Tuning a nanobody against a bacterial toxin 50 domain protein

The target is a bacterial protein containing a toxin 50 domain, and the sequence used here may cover just one domain. Its binding site combines helices, loops and a short stretch of strand.

Target sequence: MASAVKLGVKSPKVLKTFANTSNNISQKQLRHIRGNSRYRGGGYMESVEDAQEVLDAYKGGNATFLGVTSNGHQVVKVTNVKGTNVNLGAGVQAQETNVFIIKGSSKPSVVPTNPNWKP

Starting binder, a 122-residue nanobody: QVQLQESGGGLVQAGDSLRLSCTTSGSLSSYAIVGWFRQAPGEEREFGASIDDDGRTNYADSVKGRFTISRDNAKNTVYLQMNSLKAEDTAVYYCAAIRILNPRQGQFRPYWGQGTQVTVSS

Co-folded model of the target and the binder:
Amino acid sequence: MASAVKLGVKSPKVLKTFANTSNNISQKQLRHIRGNSRYRGGGYMESVEDAQEVLDAYKGGNATFLGVTSNGHQVVKVTNVKGTNVNLGAGVQAQETNVFIIKGSSKPSVVPTNPNWKP
Amino acid sequence: QVQLQESGGGLVQAGDSLRLSCTTSGSLSSYAIVGWFRQAPGEEREFGASIDDDGRTNYADSVKGRFTISRDNAKNTVYLQMNSLKAEDTAVYYCAAIRILNPRQGQFRPYWGQGTQVTVSS
């Protein structure tokens, strides 16, 4: 049972994020799309449509909330969507993941991260 | 489908009190947190107050001491009592909440009301 997850969603900060996050993936997502001219490394997704699917699951309550990063970004698991985690400093060149960081509120983007992410 | 229904908005004079209500379509006990946000024309949406399912409250500094949030589980309603209203409190007030769908799987869902207008004349 995920008691820490329940406690996280009782925070006014989490409520603010849920209430104010835009329904549509922003142009910032292009920095995290495989093969896009704006991509400069890091985690990526194959398409903006995949990122939108993550955001829809988050907004619709179909994502598993895992916690919040030290920078205050929410981390979710969305089982049916794949992304690629890249962390060259940790030796990770291309690792499949269904765990995502939701960045931004008015201009959201979705960044794949460690499939074993812990707060 | 409307899950949160606001009521109680209106036109009042500075110094007056007003109570807003947010009624849930299902049991209020299934909501982890309910809060009030407000948005004045040309402004960003601003947090006002929240109350969780254990009764813990939080307030924005701009409303502390004047606004009180409370809950009545029997009526599935969260109230925002607004006292000593000022012109700067003029805004559309929105109820927002996070409902527990499946706590074992970490499934929570946000809901928003449609808003209720509060206008404070000087």

Residues are numbered sequentially along each chain, without an antibody numbering scheme. The target presents a helical face at P12, L15, F18 and A19, a positively charged loop residue at K10, and a strand at A63 to F65. The nanobody meets the helix with its framework and its CDR1 and CDR3 loops, while CDR2 gathers around K10 and CDR3 extends to the strand.

All structures and outcomes here are computed predictions, and no binding was measured. Each trial makes swaps in the reference, the best design so far.

1. The P103A/R104V variant's affinity is estimated to be far higher than that of the starting design. In CDR3, P103 grazes the target's M1 and A2, and R104 rests on M1. Neither replacement holds a lasting contact, but binder F108 gains packing against target F65. Releasing the target's N-terminus may let the loop settle better, though neither swap is tested alone. Both carry forward as the new reference.

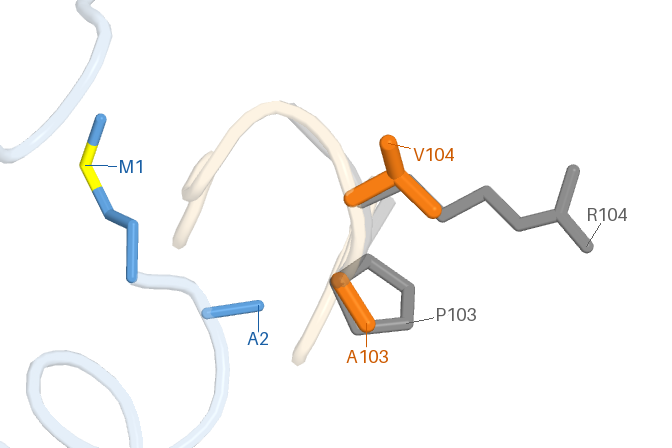
P103A/R104V near target M1 and A2, with old side chains in gray, new ones in orange and target residues in blue. In every panel, a dashed line is a polar contact in that particular model; the discussion ignores those that don't recur across predictions.

2. For A103S/F108W, the predicted call is much weaker binding. S103 only brushes target S3. W108 keeps the phenylalanine's partners, target V9 and F65, and adds a backbone hydrogen bond to F65. However, binder F47 and I98 lose their packing on target P12 and F18, so the larger ring may disturb the fit along the helix. The reference stays.

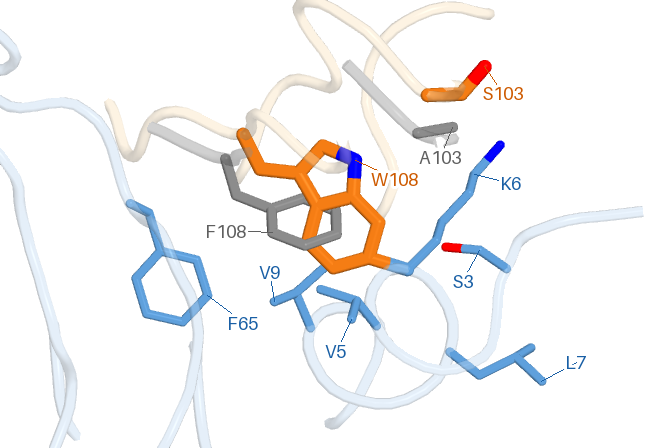
A103S/F108W with target S3, L7, V9 and F65.

3. The D52Y/D54L swaps are predicted to reduce affinity sharply. In the reference, CDR2's D52 lies against target K10 and D54 forms a salt bridge with it. The variant cannot be placed reliably, so its contacts are unknown, but removing negative charge beside a lysine is a plausible cost. Both aspartates stay.

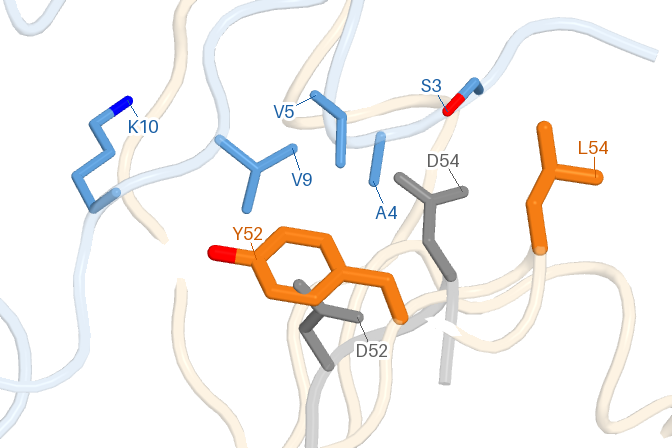
D52Y/D54L with target residues including V9 and K10.

4. Here's what I98G/F108L does to this binder: it greatly lowers predicted affinity. CDR3's I98 spans target V9, L15 and F18, whereas glycine, lacking a side chain, hardly reaches L15. L108 still meets target V9 and F65, but the binder shifts. An emptied hydrophobic patch is a likely explanation, although losing the aromatic ring may contribute. Neither swap is kept.

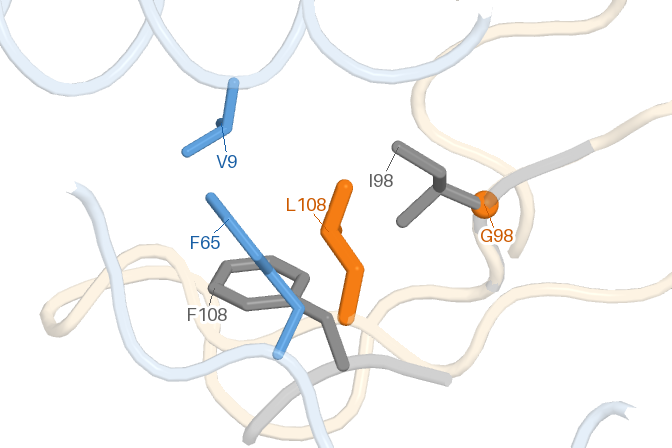
I98G/F108L with target V9 and F65.

5. The I98G/Q105R variant's affinity is estimated to be far below the reference's. G98 again gives up the isoleucine's packing. Further along CDR3, Q105's backbone hydrogen bond to target T64 gives way to a glancing contact between R105 and target L66, and the binder moves. Both swaps are dropped. The repeated loss with I98G suggests that the isoleucine matters, without isolating it.

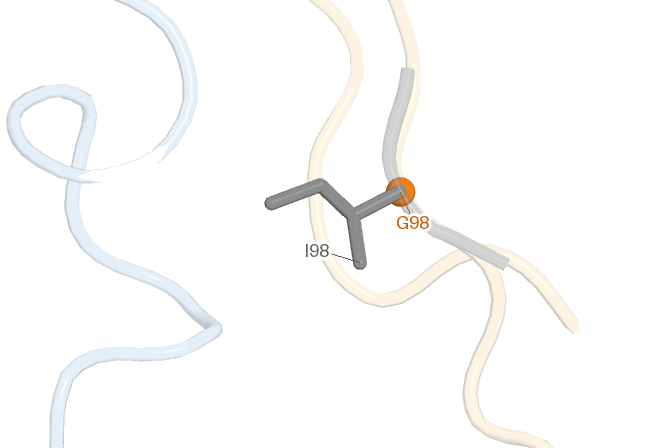
I98G, with no target residue near enough to be drawn.

6. Next is S50T/R109G, and the predicted call is a large drop in binding. In CDR2, threonine's extra methyl accompanies firmer contact with target P12. In CDR3, R109's contact with target G60 disappears, and glycine only skims A63 and F65. The binder repositions, with I33 leaving target L15 and I98 leaving F18. Glycine may make the loop too loose. The reference stands.

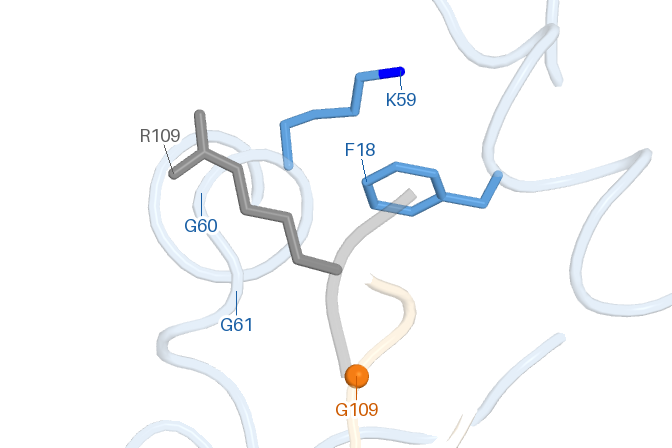
R109G with target F18, K59, G60 and G61.

7. The I100L/R109W swaps strongly reduce modelled affinity. Both sit in CDR3, where I100 has no stable target partner and R109 leans on target G60. The variant has no dependable placement, so contacts cannot explain the result. Neither swap carries forward.

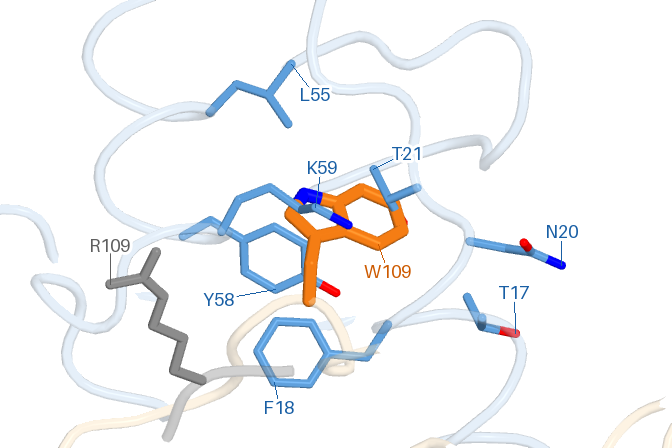
R109W with target residues including F18, Y58 and K59.

8. Here's what G35R/L101P is expected to do: lower affinity by a wide margin. CDR1's G35 sits just within reach of target L15, and CDR3's L101 rests on target G61. The variant's position is uncertain. Arginine may be too large for the space beside L15, and proline may distort CDR3. The reference is unchanged.

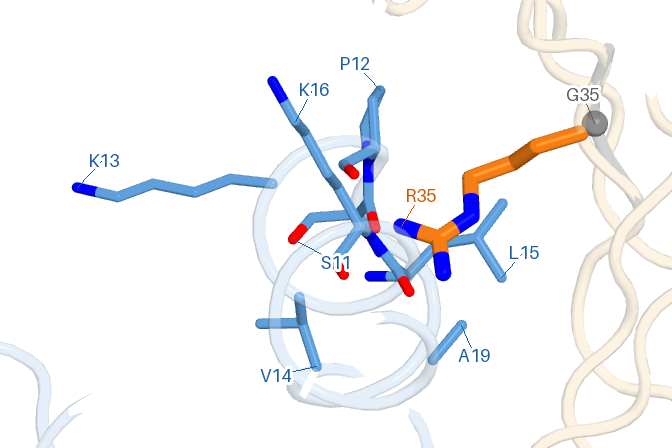
G35R with target P12, L15, K16 and A19.

9. The I33V/Q107E variant's affinity is estimated to be close to the reference's. In CDR1, the shorter V33 keeps target K10 and L15 but loses S11. In CDR3, E107 replaces glutamine's faint contacts with packing on target T64 and a salt bridge to K77. New hydrogen bonds to the strand also appear, while binder I98, L101 and Q105 lose their links to target F18, G61 and T64. Gains and losses seem to cancel, and the reference stays.

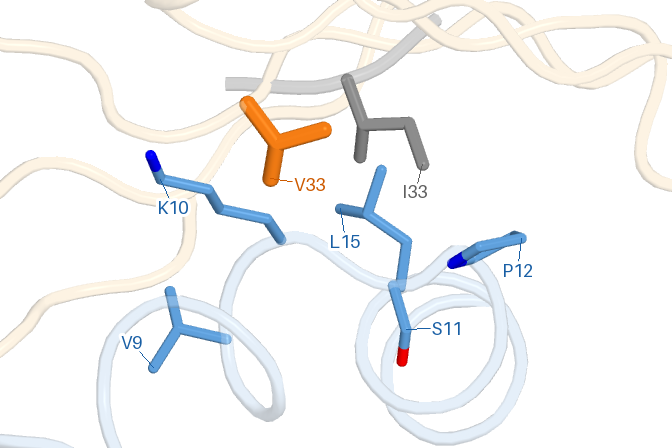
I33V with target K10, S11 and L15.

10. For G106D/R109M, the prediction is much weaker binding. CDR3's G106 forms a backbone hydrogen bond with target F65, whereas D106 lies against L7 without that bond. M109 trades the arginine's contact at target G60 for G61 through T64. The binder shifts and Q105 loses its bond to target T64, suggesting a poorer alignment along the strand. Both swaps are discarded.

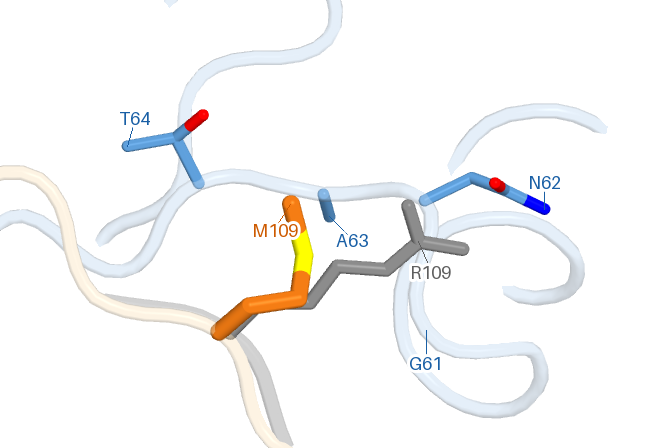
R109M with target G61, N62, A63 and T64.

11. The I33L/F108I swaps are computed to reduce affinity substantially. L33 retains target K10 and L15 but not S11, and I108 retains V9 and F65. Elsewhere, binder L101, Q105 and P110 lose contacts with target G61, T64 and K59. Both replacements are still hydrophobic, so side-chain shape may matter here, though the contacts only partly explain so large a drop. The reference holds.

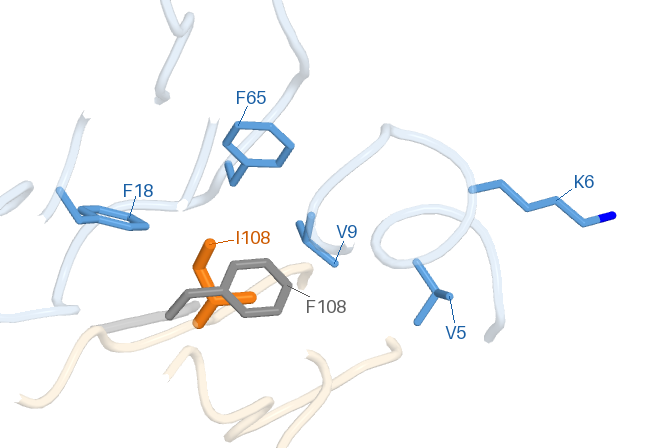
F108I with target V9, F18 and F65.

12. Here's what I33F/D52S does in the prediction: it lowers affinity steeply. F33 still touches target K10 and L15, and S52 still touches K10, but the binder moves and its D54 loses the salt bridge to that lysine. Extra bulk at 33, lost charge at 52, or both could upset the arrangement around K10. Neither is kept.

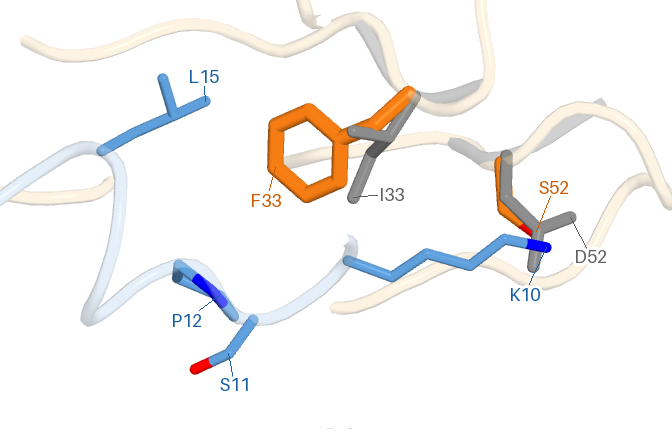
I33F/D52S with target K10, S11, P12 and L15.

13. The A96Y/A103Y variant's affinity is estimated to be much lower than the reference's. At the base of CDR3, Y96 meets target L15 as alanine did, while Y103 finds a new partner in A4. The binder shifts, gaining framework contacts with target A19 and N20 but losing the D53 and D54 salt bridges to target K10. The large rings may lever CDR2 away. Both alanines stay.

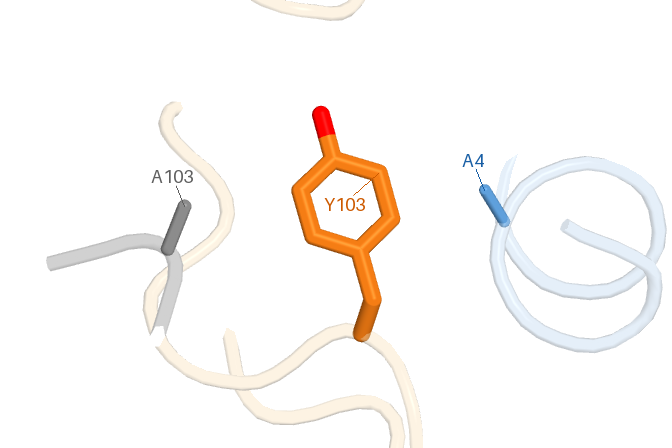
A103Y with target A4.

14. With I33V/L101D, the predicted call is a large loss of binding. V33 now holds only target K10, and D101 gives up the leucine's contact with G61. The binder moves, and its F108 leaves target F65. Since I33V is tolerated alongside Q107E in trial 9, suspicion falls on the new charge at 101, or on the combination. The reference remains.

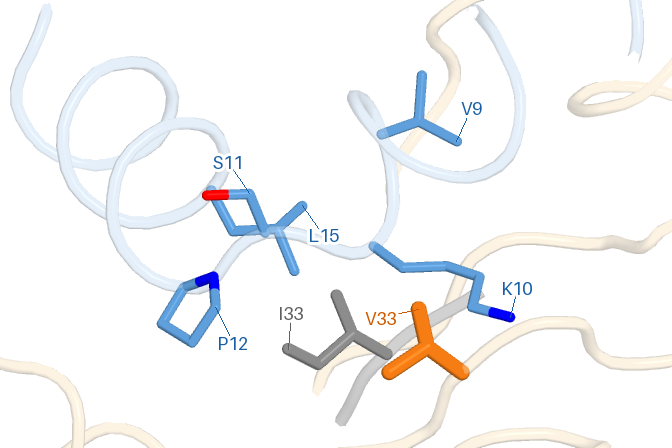
I33V with target V9, K10, S11, P12 and L15.

15. The G106Y/Q107Y swaps are predicted to cut affinity heavily. Y106 reaches target V5 and K118, and Y107 settles on T64 and L66, where glutamine made only light contact with the strand. But the binder shifts, and its positions 105 and 106 lose their backbone hydrogen bonds to target T64 and F65. The added aromatic packing apparently fails to repay that rearrangement. Both swaps are dropped.

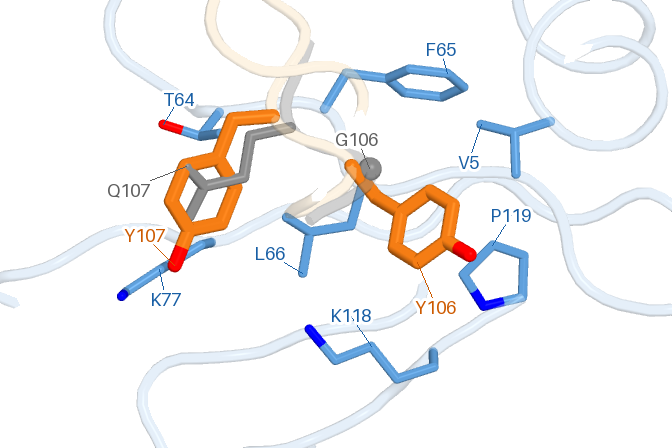
G106Y/Q107Y with target V5, T64, F65, L66 and K118.

16. Here's what R109Q/P110K does to computed affinity: it lowers it greatly. Q109 stays near target G60, hydrogen bonding to its backbone and touching G61. CDR3's P110 nestles among target F18, A19 and K59, but K110 keeps only F18. Replacing a rigid ring with a flexible, positive chain near K59 is a plausible cost, although losing the arginine may also count. The reference stays.

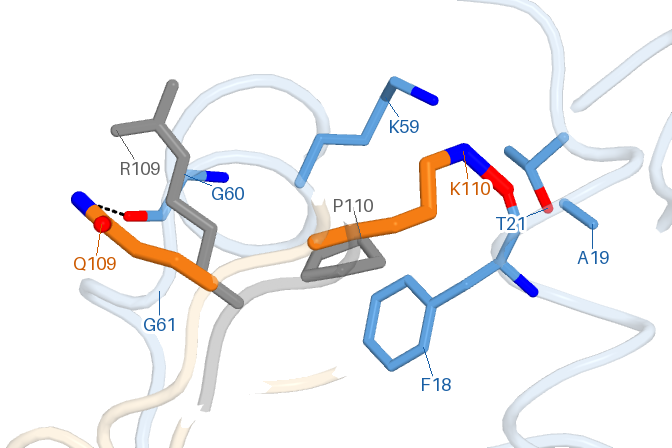
R109Q/P110K with target F18, A19, K59, G60 and G61.

17. The R56P/G106K variant's affinity is estimated to be higher than the reference's. CDR2's R56 puts a positive charge close to target K10, and proline removes it without making a lasting contact of its own. K106 adds packing on target L7 and, unlike aspartate or tyrosine here, keeps the backbone hydrogen bond to F65. Binder A32 also gains contact with K10. Less repulsion and more packing may both help, and the pair carries forward as the new reference.

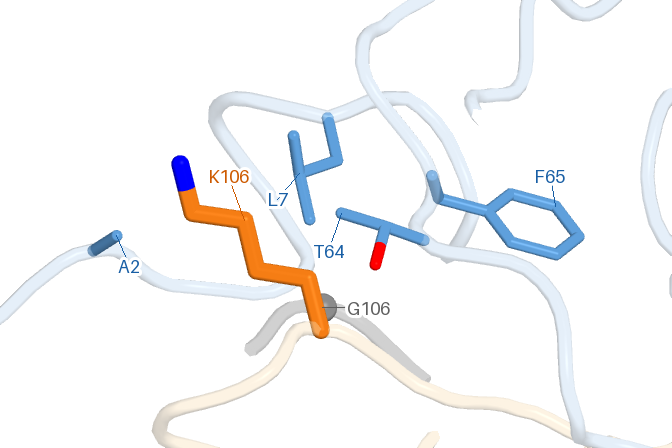
G106K with target A2, L7, T64 and F65.

18. For A97I/F108L, the predicted call is far weaker binding. In the reference, CDR3's A97 only grazes target L15, while F108 now sits among A4, L7, V9 and F65. The variant cannot be positioned with confidence. Leucine may underfill that hydrophobic cluster, or isoleucine may crowd the loop's base. Neither swap is kept.

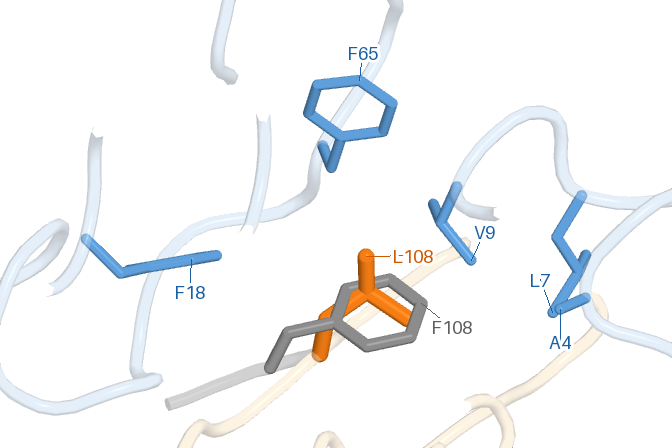
F108L with target A4, L7, V9, F18 and F65.

The best design comes from trial 17 and carries R56P/P103A/R104V/G106K. It is predicted to bind far better than the starting nanobody, with a confidently modelled interface.

Final sequence: QVQLQESGGGLVQAGDSLRLSCTTSGSLSSYAIVGWFRQAPGEEREFGASIDDDGPTNYADSVKGRFTISRDNAKNTVYLQMNSLKAEDTAVYYCAAIRILNAVQKQFRPYWGQGTQVTVSS

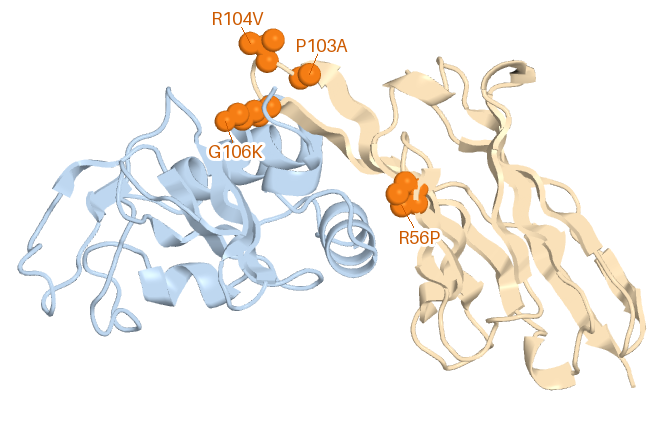
The final complex, with the target in pale blue, the binder in pale orange and side chains that differ from the start as orange spheres.

What does this target want from a binder? Every trial pairs two swaps, so preferences at single positions are inferences. Around target K10, the predictions favor an acidic CDR2: D52 alongside the lysine, D53 and D54 forming salt bridges, and no competing positive charge at 56.

On the hydrophobic surface, they favor closely fitting nonpolar side chains. Binder I33, A96 and I98 cover target L15, P110 sits against F18 and A19, and F108 joins A4, L7, V9 and F65. The framework aromatics F37, F47 and W112 line the helix, though they are never varied. Along the strand, the favored CDR3 makes backbone hydrogen bonds from 105 and 106 to target T64 and F65, with lysine at 106 also reaching L7. Small nonpolar residues suit 103 and 104, while L101 and R109 rest on target G61 and G60.

The predictions disfavor variants that strip charge from the aspartates, hollow out 98, add bulk at 35 or 96, or replace L101, F108, R109 or P110. They favor adding contacts while the binder stays seated, since every variant that shifts it is predicted to bind more weakly, whatever new contacts it gains.